# Antibody Fv variants against LSm5

Target, U6 snRNA-associated Sm-like protein LSm5: MTAVPPPSNISTLMPLELVDKCIGSRIHIIMKNDKEMVGTLLGFDDFVNMLLDDVTEYENTPDGRRITKLDQILLNGNNITMLVPGGELAE

Starting Fv (heavy chain H: and light chain L:, each numbered sequentially): VH: QVQLQQSGPRLVRPSQTLSLTCAISGDSISSLSVIWSWIRQSPSRGLEWLGRTLFNSKFTNDYAVSVKSRITVNPDTSRNQFTLQLNSVTPEDTALYYCARLFFPYNSSNYNYFDYWGQGTLVTVSS VL: QSALTQPASVSGSPGQSITISCTGTSSNIGGNRPVNWYQQHPDKAPKVLLYERSKRPSGVSSRFSGSKSGNTASLTISGLQAEDQADYHCSSFDGRLRTVFGGGTKLTVL

Predicted starting complex, target first:
Amino acid sequence: MTAVPPPSNISTLMPLELVDKCIGSRIHIIMKNDKEMVGTLLGFDDFVNMLLDDVTEYENTPDGRRITKLDQILLNGNNITMLVPGGELAE
Amino acid sequence: QVQLQQSGPRLVRPSQTLSLTCAISGDSISSLSVIWSWIRQSPSRGLEWLGRTLFNSKFTNDYAVSVKSRITVNPDTSRNQFTLQLNSVTPEDTALYYCARLFFPYNSSNYNYFDYWGQGTLVTVSS
Amino acid sequence: QSALTQPASVSGSPGQSITISCTGTSSNIGGNRPVNWYQQHPDKAPKVLLYERSKRPSGVSSRFSGSKSGNTASLTISGLQAEDQADYHCSSFDGRLRTVFGGGTKLTVL
């Protein structure tokens, strides 16, 4: 798996077959509004809606970096800017 | 409170199209973090998920492999409803049909289950 | 053919504990995907009992508990009561976020 450049339509830059190989593994997600998250990819559909487990969300705010733990979420694909297989964010 | 009200014919002839409507109150068909699904139930097969629509910049659909060639789910924002169309029905499509909402709020505890169901529509396919 | 396998029926007496199994494959339950359980009384739509394997929504009795080992999830009902007589359905997701259901289990309380 390789990192995908920051595109306007992330699903067209990464074949779904490659995303399928990330099922069961940690995935790093760059979202709109400069939020990021890391979670275990449990599944996804053709529109890059994703079921994620053990999710950590990172947001840069004027008061510093905010870290939020989310359990399991179904992430709507329209919030995603870029997907990066593997990797936890450095603290 | 969310309510799902179903309507549609209860008898359909073989080879015709089964068409059902699910009207939504207390929520919007275009709400984010919500999946709108059709599910059917028969004594021999239990519950069977058929397909869904959800709003993700636009409405996007997915369907069970077993019916994918015959099914369409159509959202209608002006009427706040969604329909099931199942083409070329046979007696094996006789079932109790439900619409249902799957809610998965972002932020905090998630929900990954169907929390609101329509009242059910028993559709018989026979000559 | 259901994607998840449940026993067709189980029975128990008031006060006993019973367990209903739900077996899938690595393509659903075995892939660490959530397992949900629904209770359905006659002429009613299903109602969620447990989600994400073992979590209970507000208002669901602690007599209902769940577990998972490998490809099999289990619903346990302790202190069986007459009102527990119903059909019980398990569900999960496959890797493409399609819902899969078990065939259902009819629980009879003797």

All structures and mutation effects came from comparing computer-predicted complexes, and none was measured.

## 1. H:p.Ser33Asn

H:p.Ser33Asn, in CDR-H1, was predicted to be helpful, and the variant became the parent, the design carried forward. Serine had no stable target contact, whereas the longer asparagine just reached target Asn76. H:Phe104 also gained packing against Asn76, while H:Asn110 lost a hydrogen bond to the target Gln72 backbone, so the benefit may have been partly indirect.

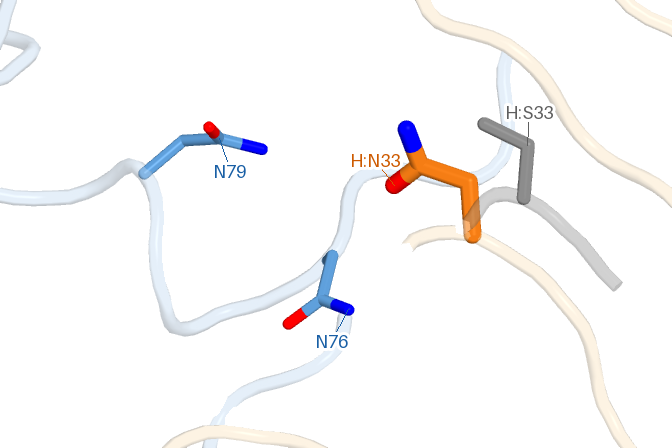
H:p.Ser33Asn, with the old side chain in gray, the new in orange, and target Asn76 and Asn79 in blue. Each close-up shows one of several predicted models, with close polar atoms joined by dashes; a bond that most other predictions lack is treated as absent in the text.

## 2. H:p.Arg52Leu

With H:p.Arg52Leu in CDR-H2, predicted binding was much weaker, and the parent was kept. Arginine had formed a salt bridge with target Asp45, which uncharged leucine cannot do. The variant could not be placed reliably on the target, so loss of that pairing was a likely but unconfirmed cause.

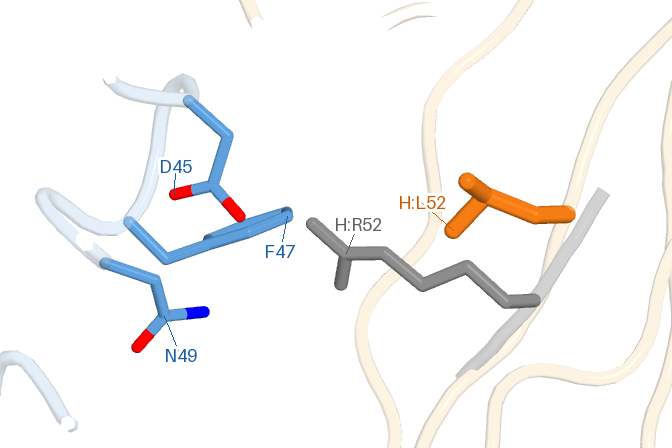
H:p.Arg52Leu with target Asp45, Phe47 and Asn49.

## 3. H:p.Tyr106Pro + L:p.Pro34Tyr

H:p.Tyr106Pro + L:p.Pro34Tyr was predicted to be harmful and was dropped. In CDR-H3, tyrosine had rested against target Met31, Lys35, Met37 and Leu75 and hydrogen-bonded to Glu57; proline only grazed Gln72. In CDR-L1, the new tyrosine traded proline's contact with target Leu51 for Leu42 and Asp53, hydrogen-bonding to the latter. The binder shifted and its CDR-H2 contacts rearranged. Losing the CDR-H3 ring may have outweighed the gains, but the mutations were not separated.

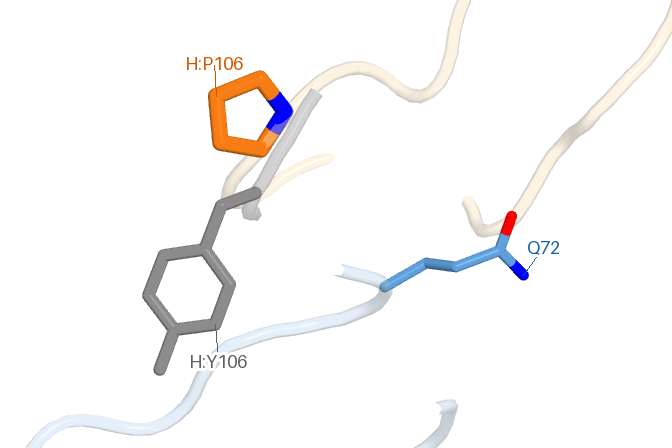
H:p.Tyr106Pro with target Gln72, the old binder superimposed on the new pose.

## 4. L:p.Leu97His

The CDR-L3 variant L:p.Leu97His was expected to be a much weaker binder and was discarded. Leucine had nestled against target Gly43, Phe44, Asn49 and Met50. No dependable binding arrangement emerged for histidine, whose polar, rigid ring probably suited this patch less well than an aliphatic side chain.

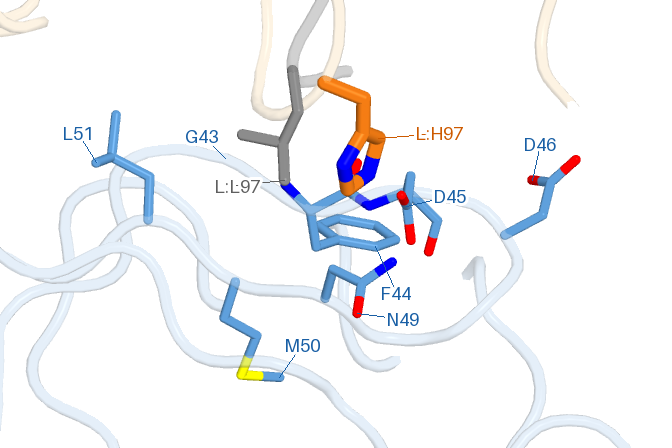
L:p.Leu97His superimposed on the parent's pose, near target Gly43, Phe44, Asn49 and Met50.

## 5. L:p.Arg33Trp

L:p.Arg33Trp, in CDR-L1, was predicted to be very harmful, so the parent stood. Arginine had lain against target Leu42 and Leu51 and hydrogen-bonded to the Leu42 backbone. The broad indole may have been too bulky here, although the modelled complex was too uncertain to show this.

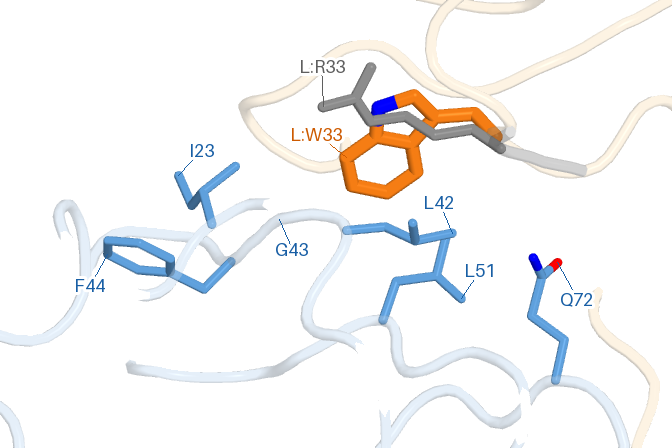
L:p.Arg33Trp with target Ile23, Leu42, Leu51 and Gln72.

## 6. H:p.Asn110Asp

Predicted binding was weaker with H:p.Asn110Asp in CDR-H3, and the mutation was not retained. Asparagine had contacted target Ile73 and hydrogen-bonded to the Leu74 backbone. Aspartate gave up these contacts and placed a negative charge near target Asp71, suggesting repulsion. H:Asn56 also lost its hydrogen bond to target Asn76.

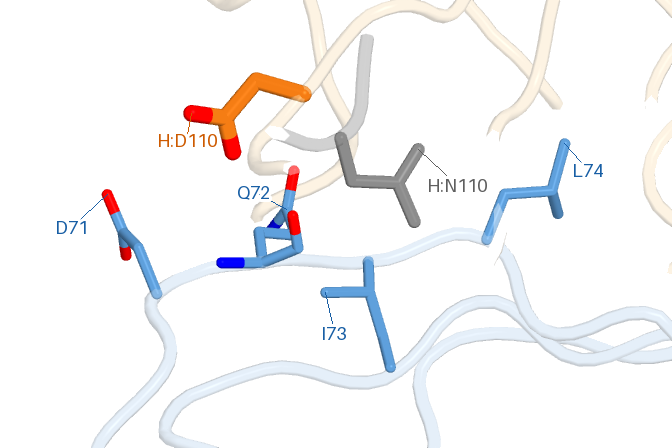
H:p.Asn110Asp with target Asp71, Gln72, Ile73 and Leu74.

## 7. H:p.Ile35Val

H:p.Ile35Val, in CDR-H1, was predicted to be harmful and was set aside. Both residues only brushed target Leu74, so their own contacts did not explain the result. H:Phe104 lost packing against target Asn76, as did L:Arg33 against target Leu51; the extra methyl group may have supported the surrounding loops.

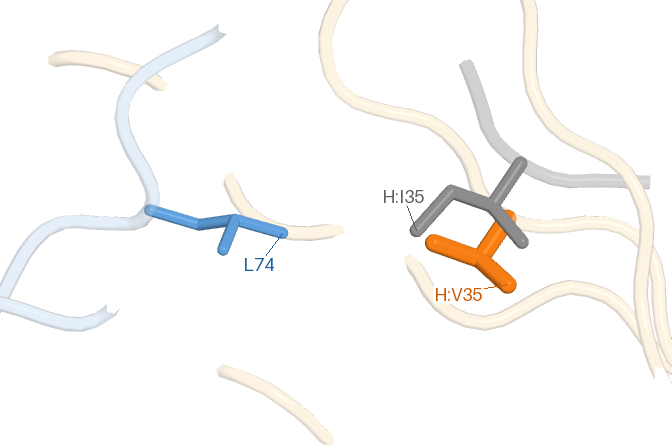
H:p.Ile35Val with target Leu74.

## 8. L:p.Arg33Leu + L:p.Leu97Tyr

L:p.Arg33Leu + L:p.Leu97Tyr gave much weaker predicted binding, leaving the parent in place. The first mutation removed the side chain that had bonded to the target Leu42 backbone, and the second put a large ring where leucine had fitted against target Phe44 and Met50. Without a trustworthy model or either mutation alone, the loss could not be apportioned.

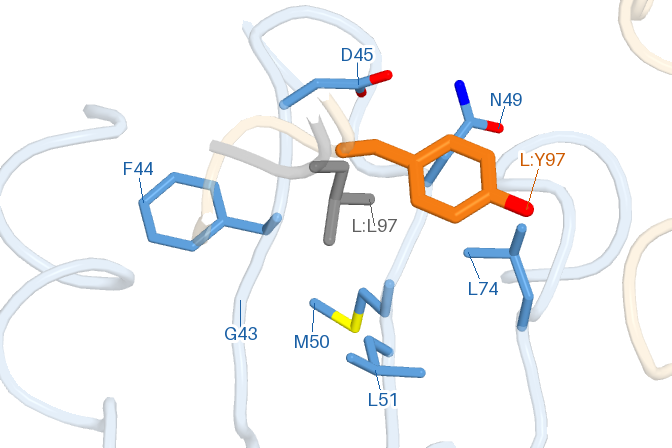
L:p.Leu97Tyr superimposed on the parent's pose, near target Phe44, Asn49, Met50 and Leu51.

## 9. L:p.Gly95Arg

The CDR-L3 variant L:p.Gly95Arg was expected to be a stronger binder and became the parent. Glycine's main-chain hydrogen bond to the target Phe44 backbone survived, and arginine added packing against target Ile23. Its long aliphatic stem plausibly covered nonpolar surface that glycine could not reach.

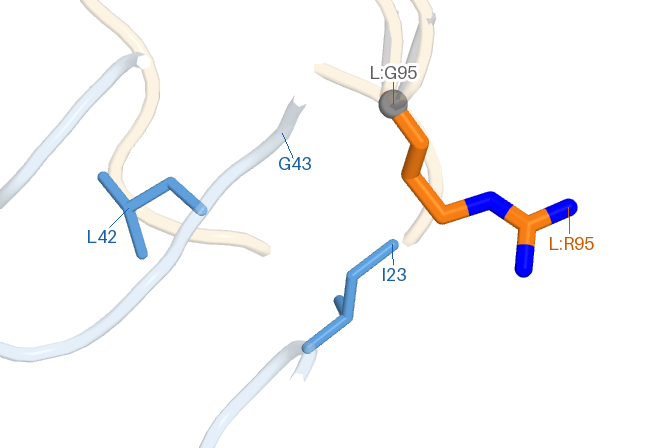
L:p.Gly95Arg with target Ile23, Leu42 and Gly43.

## 10. H:p.Phe104Val

H:p.Phe104Val, in CDR-H3, was predicted to be very harmful and was rejected. Phenylalanine had spanned target Leu74 and Asn76, but valine reached only Leu74, and H:Asn56 lost its hydrogen bond to Asn76. A new salt bridge between L:Arg95 and target Asp20 did not compensate. The ring's reach therefore appeared important.

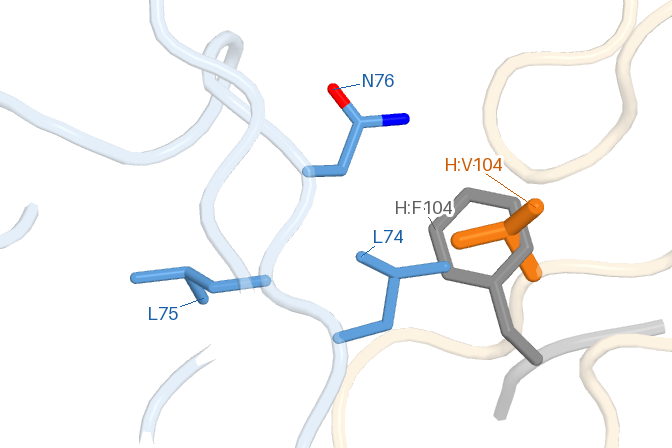
H:p.Phe104Val with target Leu74, Leu75 and Asn76.

## 11. L:p.Arg33Gly + L:p.Phe93Leu

With L:p.Arg33Gly + L:p.Phe93Leu, predicted binding was stronger, and both mutations entered the parent. Glycine gave up arginine's hold on target Leu42 and only skimmed Leu51 and Gln72, but neighbouring L:Asn32 now packed against Leu42. In CDR-L3, leucine met target Leu51, whereas phenylalanine had made no consistent contact. L:Arg95 lost its contact with target Ile23. The smaller residues may have let the loops repack, though neither could be credited alone.

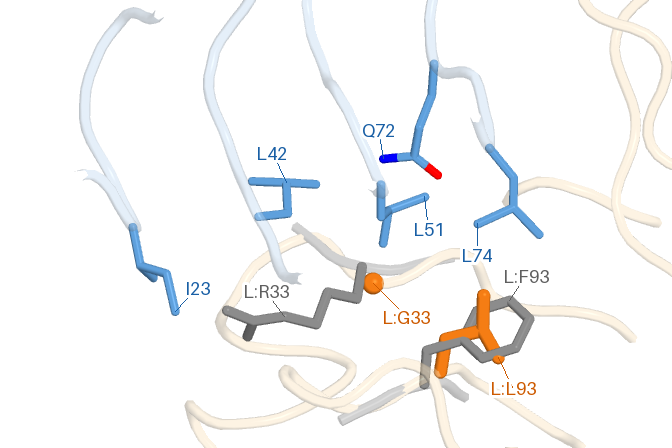
L:p.Arg33Gly + L:p.Phe93Leu with target Ile23, Leu42, Leu51 and Gln72.

## 12. H:p.Phe55Tyr + H:p.Tyr106Ser

The variant H:p.Phe55Tyr + H:p.Tyr106Ser was expected to be a weaker binder and was not kept. In CDR-H2, either ring made only marginal contact with target Asn76. H:Tyr106 had covered target Met31, Met37, Ile73 and Leu75 and hydrogen-bonded to Lys35 and Glu57, whereas serine scarcely reached Met37 and Leu70. That loss was the likelier cause, though it was not isolated. L:Arg95 regained contact with target Ile23.

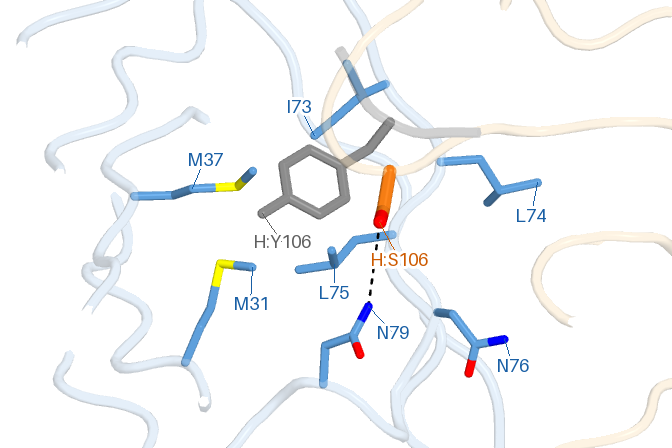
H:p.Tyr106Ser with target Met31, Met37, Ile73 and Leu75.

## 13. L:p.Leu97Asp

L:p.Leu97Asp made predicted binding much weaker, and the parent was retained. Leucine had sat against target Gly43, Phe44, Asp45, Asn49, Met50 and Leu51. The variant yielded no reliable complex, but burying a carboxylate among nonpolar groups and beside Asp45 would probably be costly.

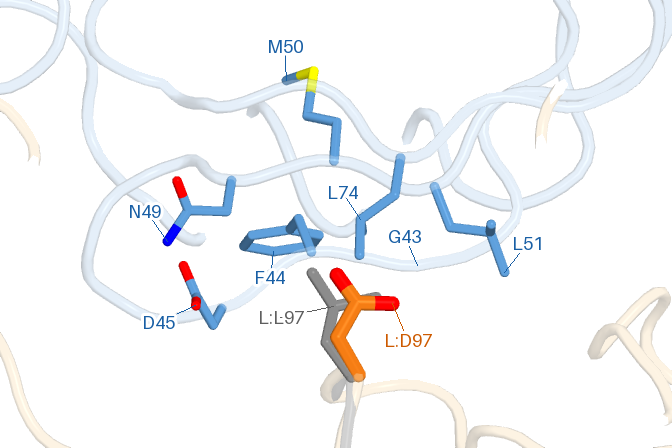
L:p.Leu97Asp superimposed on the parent's pose, near target Phe44, Asp45, Met50 and Leu51.

## 14. H:p.Thr60Met

In CDR-H2, H:p.Thr60Met was predicted to be harmful and was dropped. Both side chains lay against target Phe47. H:Asn56 lost its hydrogen bond to the target Asn78 backbone, while H:Asn110 and L:Arg96 gained packing against target Leu74 and Phe44, respectively. These mixed changes offered no clear explanation.

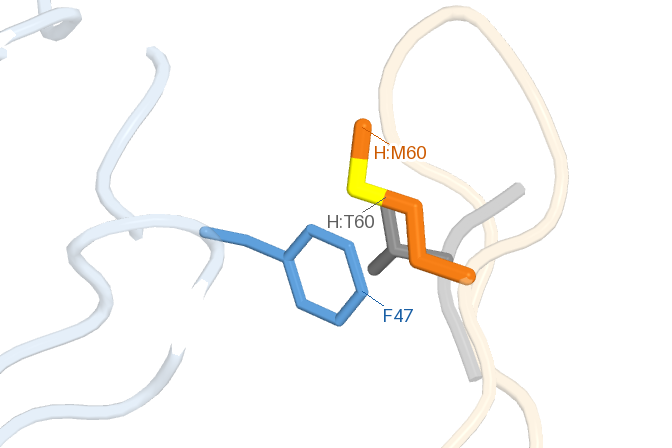
H:p.Thr60Met with target Phe47.

## 15. H:p.Asn33Leu + H:p.Asn110Gly

Predicted binding was much weaker for H:p.Asn33Leu + H:p.Asn110Gly, which was discarded. H:Asn33 had lightly touched target Asn76 and Asn79, and H:Asn110 had rested on target Ile73; neither replacement kept a stable contact. H:Asn56 also lost its bond to the target Asn78 backbone, and L:Asn32 its packing against target Leu42. Glycine may have loosened CDR-H3, but either mutation could have contributed.

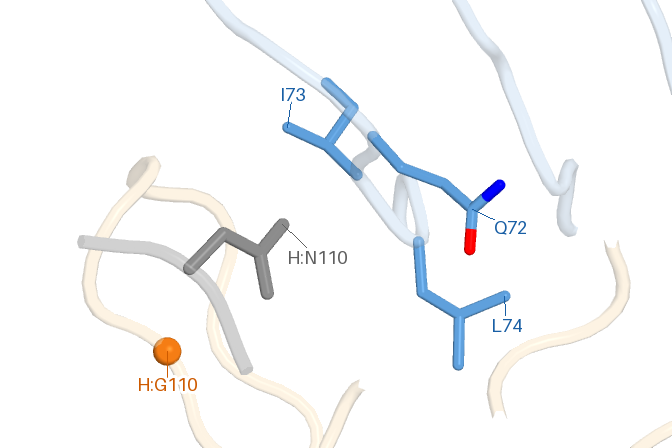
H:p.Asn110Gly with target Gln72, Ile73 and Leu74.

## 16. H:p.Leu32Thr

H:p.Leu32Thr, in CDR-H1, was predicted to be harmless but offered no gain, so the parent stayed. Leucine had only grazed target Asn78, and threonine made no lasting contact, consistent with a peripheral position. H:Asn56 again lost its bond to the Asn78 backbone, suggesting that this bond alone mattered little.

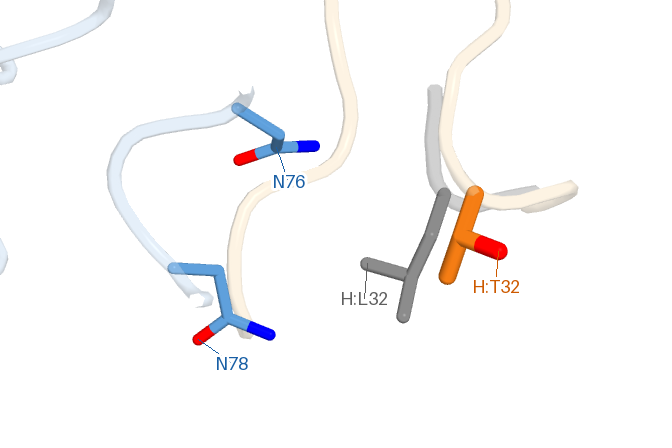
H:p.Leu32Thr with target Asn76 and Asn78.

## 17. H:p.Asn33Gln

H:p.Asn33Gln left predicted binding essentially unchanged and was not adopted. Glutamine lost asparagine's faint contacts with target Asn76 and Asn79, while L:Arg95 recovered packing against target Ile23. Either amide seemed acceptable, which argued against direct contact being this position's main role.

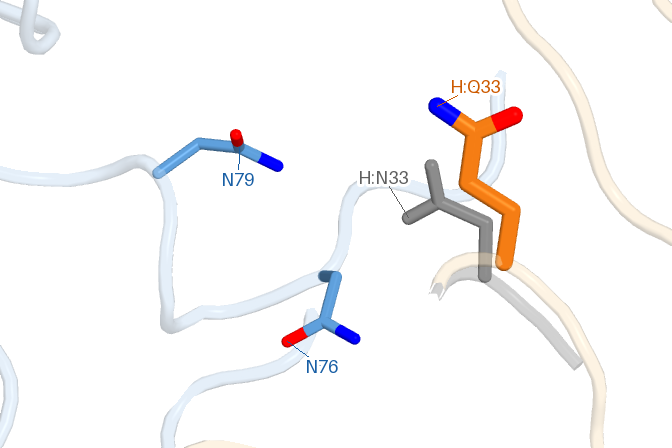
H:p.Asn33Gln with target Asn76 and Asn79.

## 18. L:p.Glu52Arg

The CDR-L2 mutation L:p.Glu52Arg was predicted to be harmless, with no clear benefit, and the parent was kept. Arginine removed a negative charge near target Asp71 and preserved the hydrogen bond to the Gln72 backbone, and L:Arg95 again reached target Ile23. The contacts did not explain the lack of gain, though L:Lys55 may already have offset the charge of Asp71.

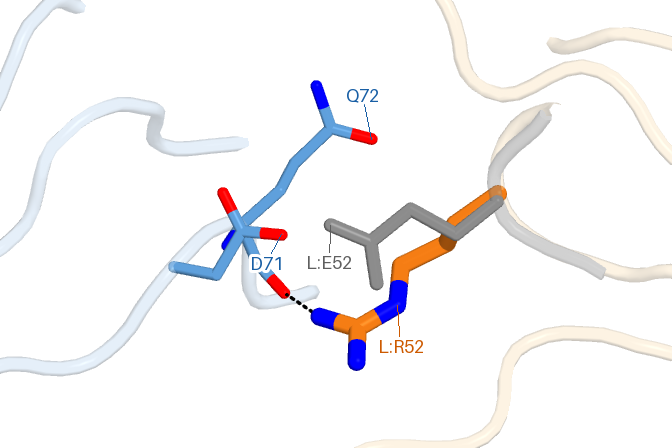
L:p.Glu52Arg with target Asp71 and Gln72.

## Final design

Variant 11 was the best overall, carrying H:p.Ser33Asn + L:p.Arg33Gly + L:p.Phe93Leu + L:p.Gly95Arg. It was expected to be a much stronger binder than the starting Fv, and its interface was modelled with moderate confidence.

Final sequence: VH: QVQLQQSGPRLVRPSQTLSLTCAISGDSISSLNVIWSWIRQSPSRGLEWLGRTLFNSKFTNDYAVSVKSRITVNPDTSRNQFTLQLNSVTPEDTALYYCARLFFPYNSSNYNYFDYWGQGTLVTVSS VL: QSALTQPASVSGSPGQSITISCTGTSSNIGGNGPVNWYQQHPDKAPKVLLYERSKRPSGVSSRFSGSKSGNTASLTISGLQAEDQADYHCSSLDRRLRTVFGGGTKLTVL

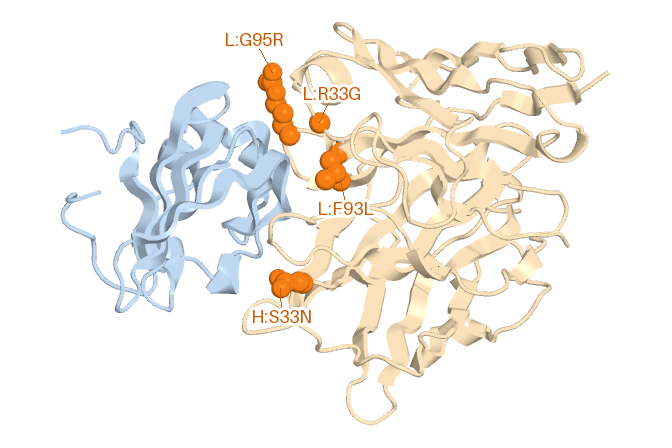
The final complex, with the target in pale blue, the binder in pale orange and side chains differing from the start as orange spheres.

## What the predictions favored against LSm5

The predictions favored an interface carried by a positive charge at H:Arg52 opposite target Asp45, an aliphatic side chain at L:Leu97 against target Phe44 and Met50, and an aromatic ring at H:Phe104 across target Leu74 and Asn76. They also favored H:Tyr106, with its ring on the target's Met31, Met37, Ile73 and Leu75 patch and hydrogen bonds to Lys35 and Glu57, although it was only changed in double mutants.

Around this core, they favored an amide at H:33, isoleucine at H:35, threonine over methionine at H:60, neutral asparagine at H:110, arginine over glycine at L:95, and glycine at L:33 together with leucine at L:93. H:32 and L:52 tolerated the substitutions tried.

They argued against removing the charge at H:52, shrinking the CDR-H3 aromatics, placing polar or charged residues at L:97, adding tryptophan's bulk at L:33, and putting an acid at H:110 beside target Asp71.